The surface this nanobody covers is the alanine-rich face of a helix, together with the end of a second helix and the loop that follows it. It belongs to an antibiotic biosynthesis monooxygenase from Hyphomicrobiales. Every structure and binding outcome described here comes from computation, with nothing measured.

Target sequence: MIVEATNYFAKEGLADAVLKQRREASDIRHRLGLAPGLILLKLEGDGPDVRWECRFASREAYEADRAARAASPDFEEARRAMHRLLVKFERHVSMEADAGGHTFQSG

Starting nanobody, numbered sequentially along the chain: EVQLVESGGGLVQPGGSLRLSCVGSGRISGILFTGWYRQAPGQEPEFLARIYKGGSTDYADSVKGRFTISRDLAKSTVYLQMDYLKPEDTAVYYCNALDGETISFAWGQGTQVTVSS

The predicted pose of the binder on its target:
Amino acid sequence: MIVEATNYFAKEGLADAVLKQRREASDIRHRLGLAPGLILLKLEGDGPDVRWECRFASREAYEADRAARAASPDFEEARRAMHRLLVKFERHVSMEADAGGHTFQSG
Amino acid sequence: EVQLVESGGGLVQPGGSLRLSCVGSGRISGILFTGWYRQAPGQEPEFLARIYKGGSTDYADSVKGRFTISRDLAKSTVYLQMDYLKPEDTAVYYCNALDGETISFAWGQGTQVTVSS
Repeated sequence: MIVEATNYFAKEGLADAVLKQRREASDIRHRLGLAPGLILLKLEGDGPDVRWECRFASREAYEADRAARAASPDFEEARRAMHRLLVKFERHVSMEADAGGHTFQSG
Repeated sequence: EVQLVESGGGLVQPGGSLRLSCVGSGRISGILFTGWYRQAPGQEPEFLARIYKGGSTDYADSVKGRFTISRDLAKSTVYLQMDYLKPEDTAVYYCNALDGETISFAWGQGTQVTVSS
């Protein structure tokens, strides 16, 4: 299970605009037949104003999703529009690990 | 360049079945997935199903359990088996393919499916 995450750190006063732009990007994903992903808003602590996550069943599904976005002029424009709103952007791709110690064992 | 041709559409009664075919030609070795979409008049296109190069599949919730995507690699053909058809399945059905070498989509011309008594 692969998780892609993007962290959006908004310019002063622009967190609502970043959320709107992230929703636009998820609408484009829907029109491409891609999962819209999960949008998370900062509740407390030091972190991004907006975070997007999407899970992929395999590396193949993840790489195909990346290629589909790259093939979309609308998505490229949405990405450029987002970056005009940000002071910082981070992108992370991770593999999901189990929590450990929750497997049922027999003796 | 990848070229796609759909076939198998037609008129069918509610509760009936159809199998659509999407035949690919040209430089198909770089295709990352092939998918099916539909569009009814006045509506946005709707994703239905996708099969990846490695053989795994995705389905829209609206058709899961009724539609099945499959392929025949020797014939360069992707199929959509549609069972228990309903009038709301009436639409033009399109296949597409994502070419990973050109980073572009190829689309078929579409095939009409009409579900009516």

At the outset, the binder's CDR1 and CDR2 meet the target's helix around Glu60 to Ala64, while CDR3 covers Ala67 to Ala71. The binder's Tyr37, Phe47 and Arg50 engage the target's Leu32 and Gly33. Each replacement below is made in the binder, on the best design so far.

The first mutant, Leu32 to Met in CDR1, should bind the target more avidly than the starting design. Leucine touches only the target's Ala64, whereas methionine also reaches Glu63 and Ala67, and the binder's Leu98 gains a contact with Ala64. A longer, unbranched side chain probably lies more easily along this shallow surface. Met32 is carried forward.

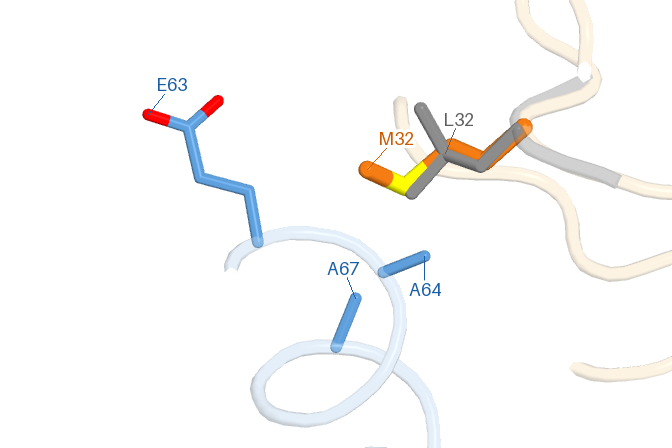
Leu32 to Met beside the target's Glu63, Ala64 and Ala67, with the old side chain gray, the new one orange and target residues blue. In every panel, a dashed line is a polar contact in that particular model; the text goes by what most predictions agree on, which may be fewer bonds.

For Arg50 to Phe in CDR2 with Leu98 to Gly in CDR3, the prediction is sharply reduced binding. Arg50 had hydrogen-bonded to the backbone of the target's Gly33, and Leu98 had covered Ala64, Ala67 and Ala68. Phenylalanine cannot make that bond and glycine has no side chain, so either could explain why the mutant finds no reliable placement.

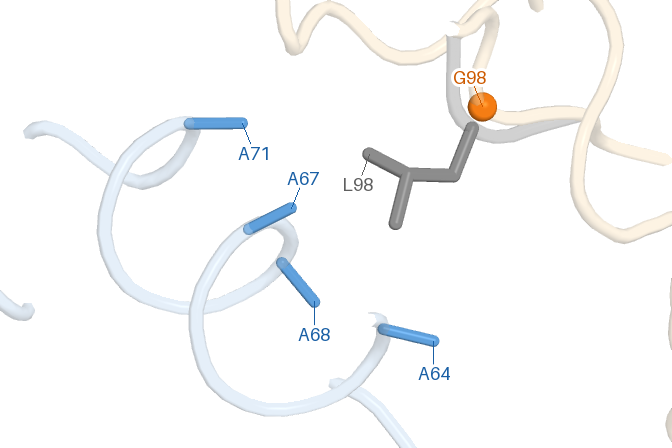
Leu98 to Gly, laid onto the earlier pose, near the target's Ala64, Ala67, Ala68 and Ala71.

After Ile28 to Thr and Met32 to Leu, both in CDR1, the modelled binder holds on much more loosely than the best design so far. Leucine retreats to the target's Ala64, and Leu98 loses that residue, although the binder's Phe33 picks up Ala68. Position 28 makes no lasting contact in either form, but an indirect cost from threonine remains possible.

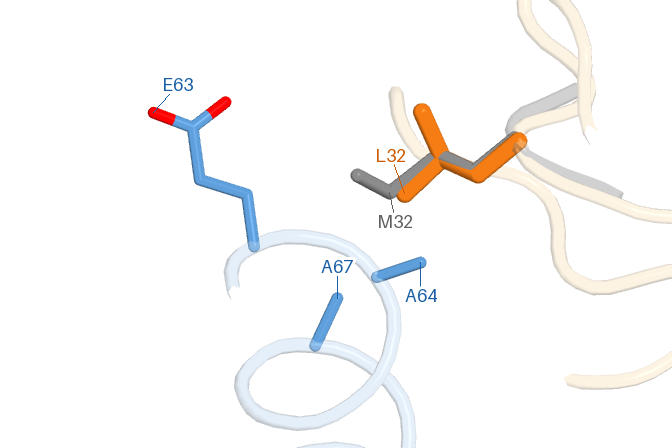
Met32 to Leu beside the target's Glu63, Ala64 and Ala67.

With Lys53 to Arg in CDR2 and Ile103 to Val in CDR3, predicted binding weakens. Arginine grazes the target's Glu60 just as lysine does, and valine keeps isoleucine's contacts with Ala70 and Ala71. The contacts do not account for the loss.

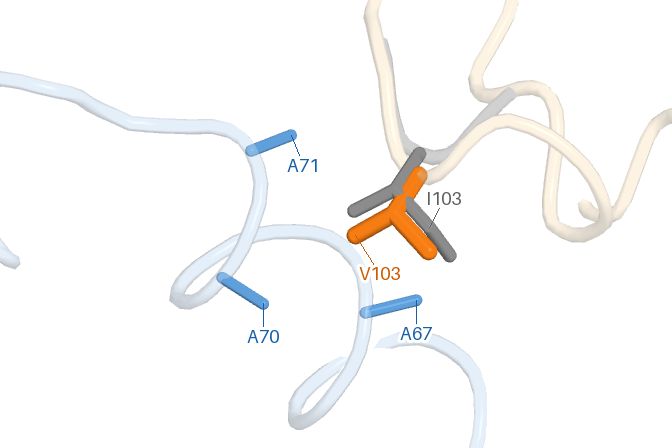
Ile103 to Val near the target's Ala67, Ala70 and Ala71.

According to the prediction, Phe33 to Ser in CDR1 with Ser56 to Pro in CDR2 gives far worse binding. The phenylalanine had rested on the target's Ala64, while Ser56 only brushed Glu60, and now no dependable complex emerges. Losing the ring may leave a gap, or proline may distort CDR2.

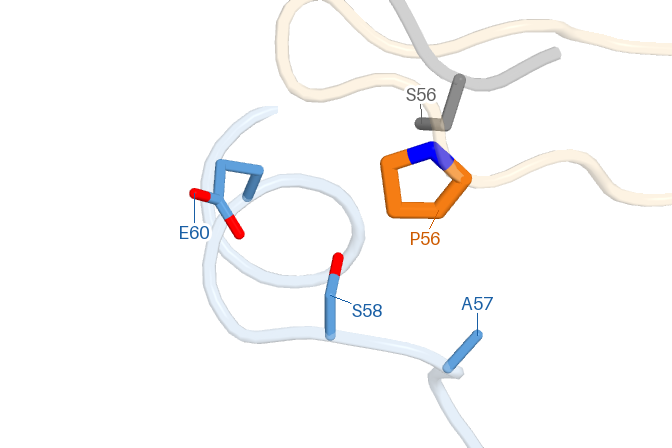
Ser56 to Pro near the target's Ala57, Ser58 and Glu60.

The Ile103 to Trp mutant should bind much less avidly than the best design so far. Isoleucine sits against the target's Ala70 and Ala71, but with tryptophan the binder's position becomes uncertain. Alanines let a partner come close to the helix backbone, which probably leaves little room for so large a ring.

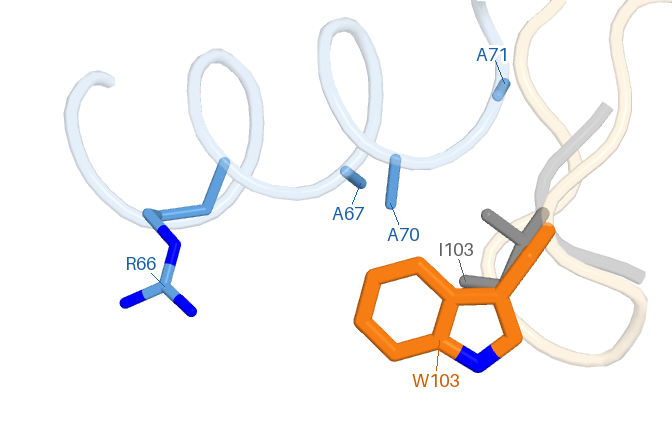
Ile103 to Trp near the target's Arg66, Ala67, Ala70 and Ala71.

Next comes Met32 to Tyr, which is expected to reduce binding severely. Methionine's spread across the target's Glu63, Ala64 and Ala67 gives way to a model with no trustworthy binding mode. Taken with leucine, this suggests that the position needs flexible reach, which a rigid ring cannot supply.

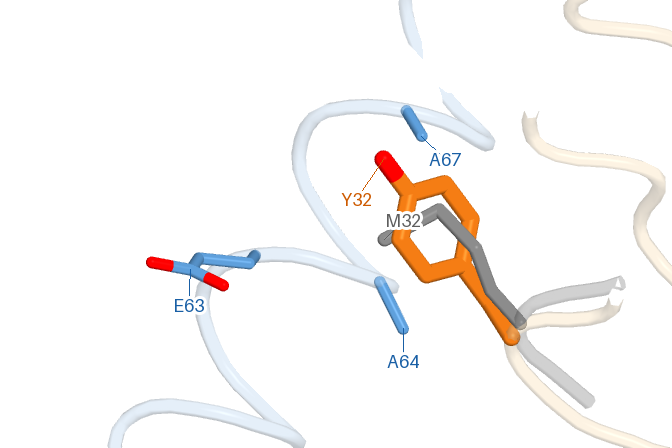
Met32 to Tyr beside the target's Glu63, Ala64 and Ala67.

After Arg50 to Lys and Tyr52 to Phe in CDR2, the computed grip is about as tight as before. Lysine preserves the hydrogen bond to the target's Gly33 backbone, and phenylalanine still covers Glu60, Ala61 and Ala64, so the tyrosine hydroxyl looks dispensable. The binder's Phe105 also gains a contact with the target's Leu32. Neither replacement is retained.

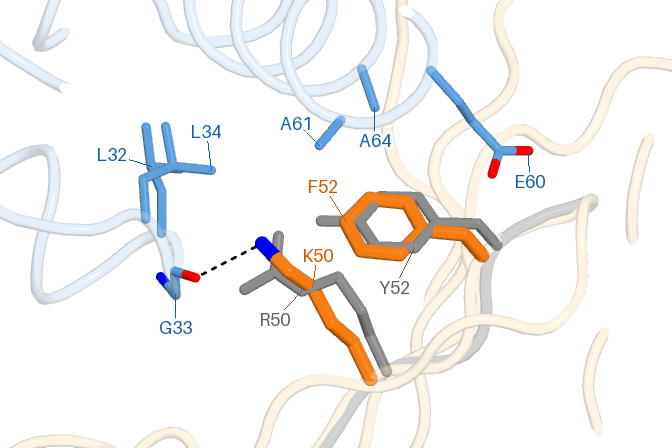
Arg50 to Lys and Tyr52 to Phe with the target's Leu32, Gly33, Leu34, Glu60, Ala61 and Ala64.

With Ile103 to Pro and Ser104 to Val in CDR3, predicted binding improves. Proline keeps the target's Ala70 and Ala71 and adds Ala67, while valine, like serine, only skims Ala71. The compact ring may fit the helix closely and stiffen the loop, though valine could also help shape CDR3. Both replacements join the best design so far.

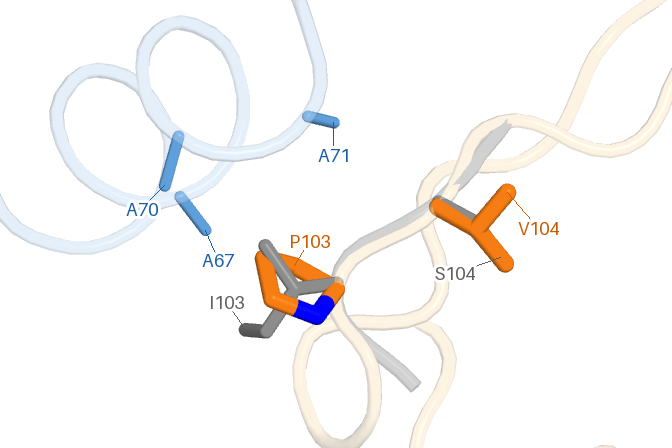
Ile103 to Pro and Ser104 to Val beside the target's Ala67, Ala70 and Ala71.

The prediction has the mutant combining Tyr52 to Ser and Lys53 to Ile binding far worse. Tyrosine had lain across the target's Glu60, Ala61 and Ala64, with lysine at the edge of Glu60, and the mutant cannot be placed with confidence. Removing the broad ring is a plausible cause, but its effect cannot be separated from that of isoleucine.

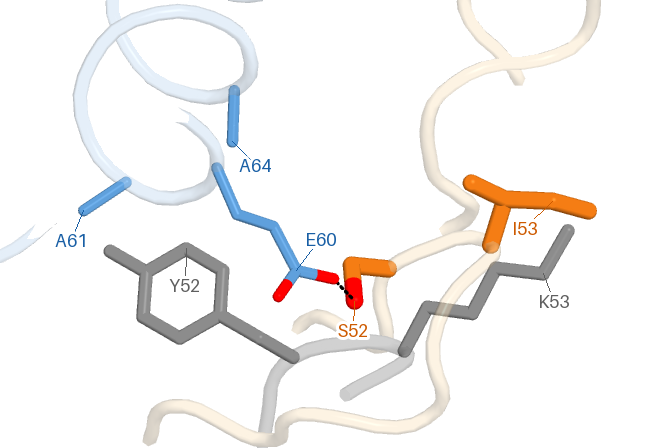
Tyr52 to Ser and Lys53 to Ile near the target's Glu60, Ala61 and Ala64.

The Arg50 to Tyr mutant should bind less avidly than the best design so far. Tyrosine touches the target's Gly33 but hydrogen-bonds to the backbone of its Leu32 instead, and the binder's Tyr37 gains a bond to the Arg31 backbone. New bonds need not be better ones: the long, positively charged arginine or lysine may better suit the exposed carbonyls at this helix end.

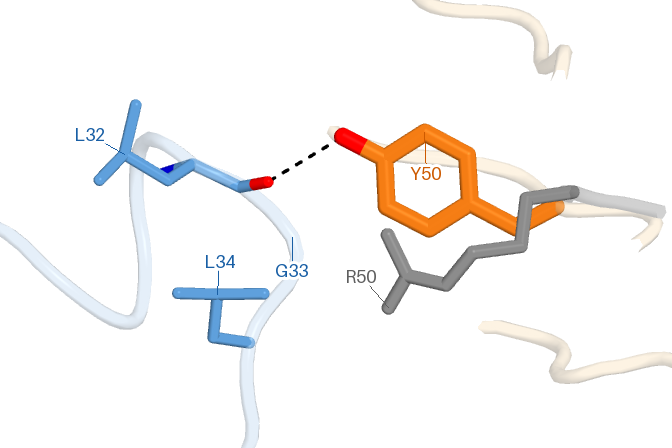
Arg50 to Tyr beside the target's Leu32, Gly33 and Leu34.

Pairing Met32 to Leu with Tyr52 to Phe reduces binding in the prediction. Phenylalanine keeps tyrosine's contacts, but leucine gives up the target's Glu63, and Leu98 again loses Ala64. This agrees with the earlier comparisons at position 32 and points to leucine as the likelier cause.

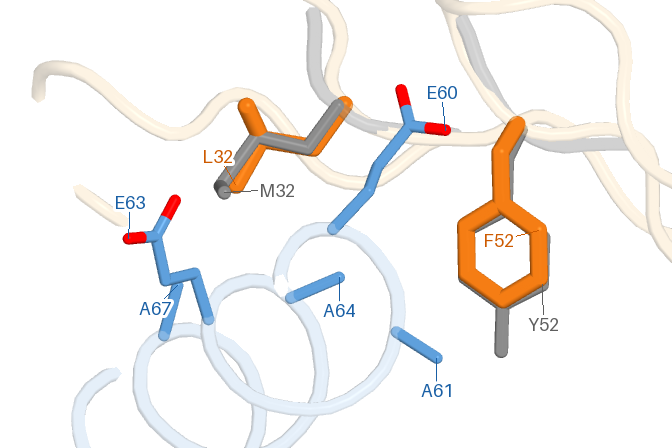
Met32 to Leu and Tyr52 to Phe with the target's Glu60, Ala61, Glu63, Ala64 and Ala67.

After Tyr52 to Phe together with Phe105 to Met in CDR3, the binder is expected to hold on much more loosely. Position 52 keeps its contacts, but methionine hardly reaches the target's Ala68 and Ala71, which Phe105 had covered. New contacts between the binder's Tyr37 and the target's Gly33 do not compensate. Since Phe52 was tolerated alongside Lys50, suspicion falls mainly on the missing ring at 105.

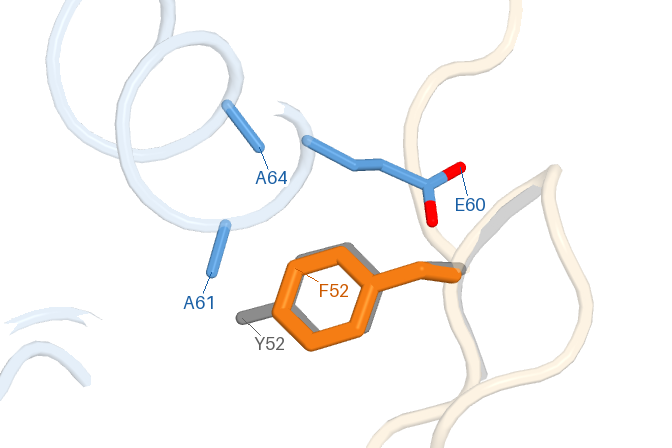
Tyr52 to Phe beside the target's Glu60, Ala61 and Ala64.

With Pro103 to Asn, modelled binding weakens greatly. Asparagine retains only the target's Ala71, giving up Ala67 and Ala70, and Leu98 slips off Ala64. Alanine methyl groups offer a polar amide no hydrogen-bonding partner, and the loop may also miss proline's rigidity.

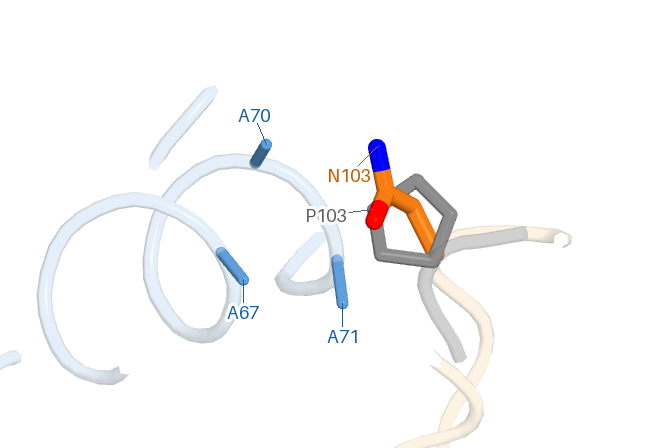
Pro103 to Asn beside the target's Ala67, Ala70 and Ala71.

According to the prediction, the Leu98 to Phe mutant binds far worse than the best design so far. The ring trades the target's Ala64 for Ala71, and the whole binder shifts. Some contacts appear, including a hydrogen bond from the binder's Ser56 to Glu60, but Met32 loses Glu63, Phe47 loses the target's Gly33, and Tyr37 loses its bond to the target's Leu32. Extra bulk here seems to push the surrounding interface out of register.

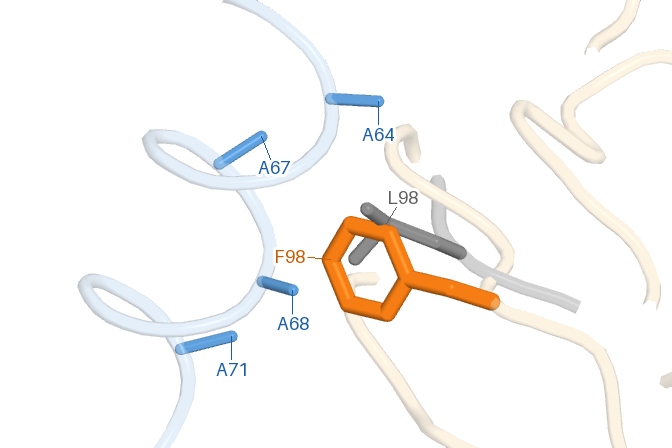
Leu98 to Phe near the target's Ala64, Ala67, Ala68 and Ala71.

The mutant with Gly54 to Ser in CDR2 and Glu101 to Ala in CDR3 should bind more avidly. Serine keeps glycine's backbone hydrogen bond to the target's Glu60 and adds another through its hydroxyl, a natural partner for a carboxylate. Position 101 has no persistent contact before or after, although removing its charge may contribute. Both replacements are carried forward.

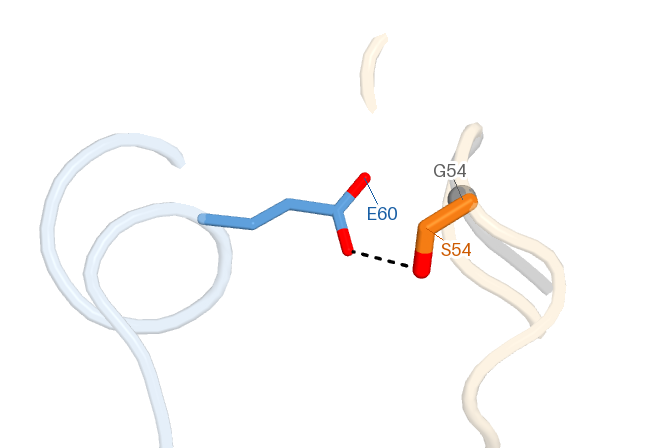
Gly54 to Ser beside the target's Glu60.

For Ser54 to Arg with Pro103 to Glu, the forecast is a steep drop in binding. Serine had bonded to the target's Glu60 and proline had covered Ala67, Ala70 and Ala71, but the mutant settles into no convincing arrangement. Arginine may be too large despite its complementary charge, and glutamate is a poor match for alanines.

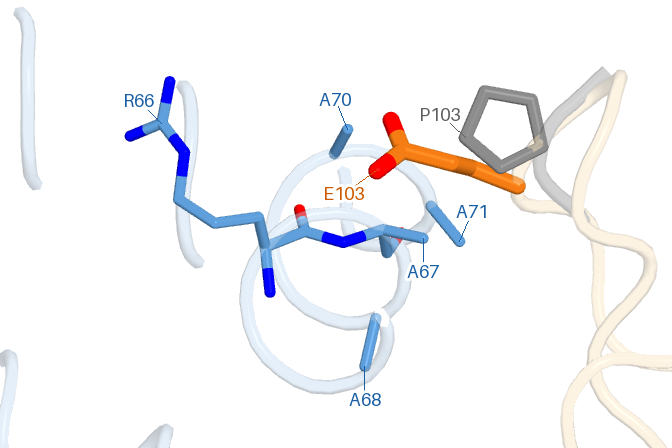
Pro103 to Glu, laid onto the earlier pose, near the target's Arg66, Ala67, Ala68, Ala70 and Ala71.

After Lys53 to Glu, the modelled binder holds on about as tightly as the best design so far. Lys53 by now hydrogen-bonds to the target's Glu60 through its backbone, whereas glutamate brings a like charge close to that residue. The contacts do not explain why this costs so little, though a solvent-exposed side chain might. Lys53 stays.

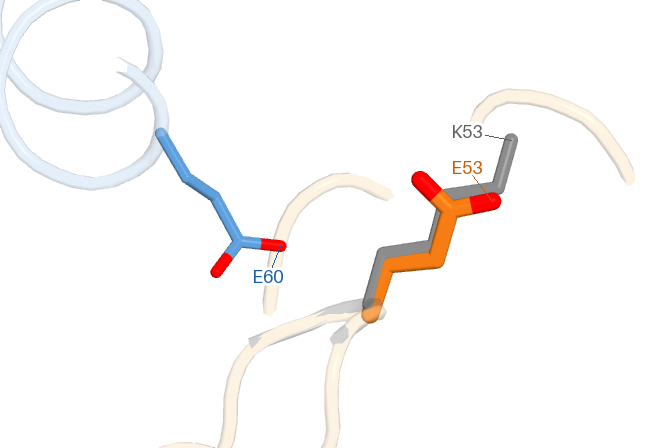
Lys53 to Glu near the target's Glu60.

The best design overall carries Met32, Ser54, Ala101, Pro103 and Val104. It is predicted to bind far better than the starting nanobody, with a confidently modelled interface.

Final sequence: EVQLVESGGGLVQPGGSLRLSCVGSGRISGIMFTGWYRQAPGQEPEFLARIYKSGSTDYADSVKGRFTISRDLAKSTVYLQMDYLKPEDTAVYYCNALDGATPVFAWGQGTQVTVSS

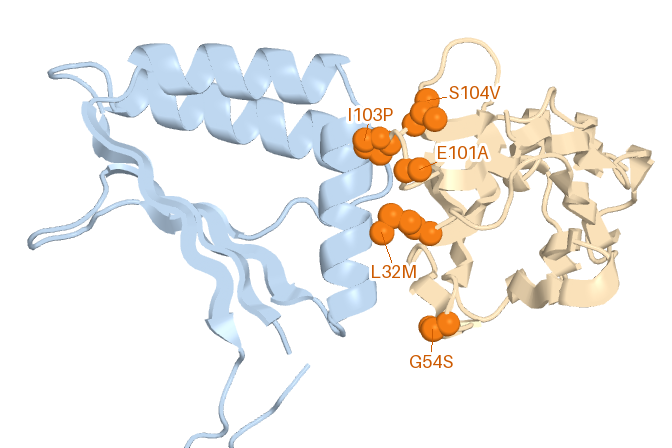
The final complex, with the target pale blue, the binder pale orange and side chains that differ from the start shown as orange spheres.

Against this target, the predictions favor closely fitted nonpolar side chains over the helix from Ala64 to Ala71. In the binder, that means flexible methionine at 32, medium-sized leucine at 98 and compact proline at 103, which arrived together with Val104. Aromatic rings at 33, 52 and 105 appear worth keeping, although each was removed only alongside another replacement.

At the edges, the predictions favor hydrogen bonds. A small serine at binder position 54 suits the target's Glu60, and arginine or probably lysine at 50 suits the backbone of its Gly33. The framework's Tyr37, Glu44 and Phe47 complete that side of the interface but were never varied, while position 53 tolerates a reversal of charge. The replacements to avoid are bulky rings at 32, 98 or 103, tyrosine at 50, and polar side chains at 103, where the binder faces the target's alanines.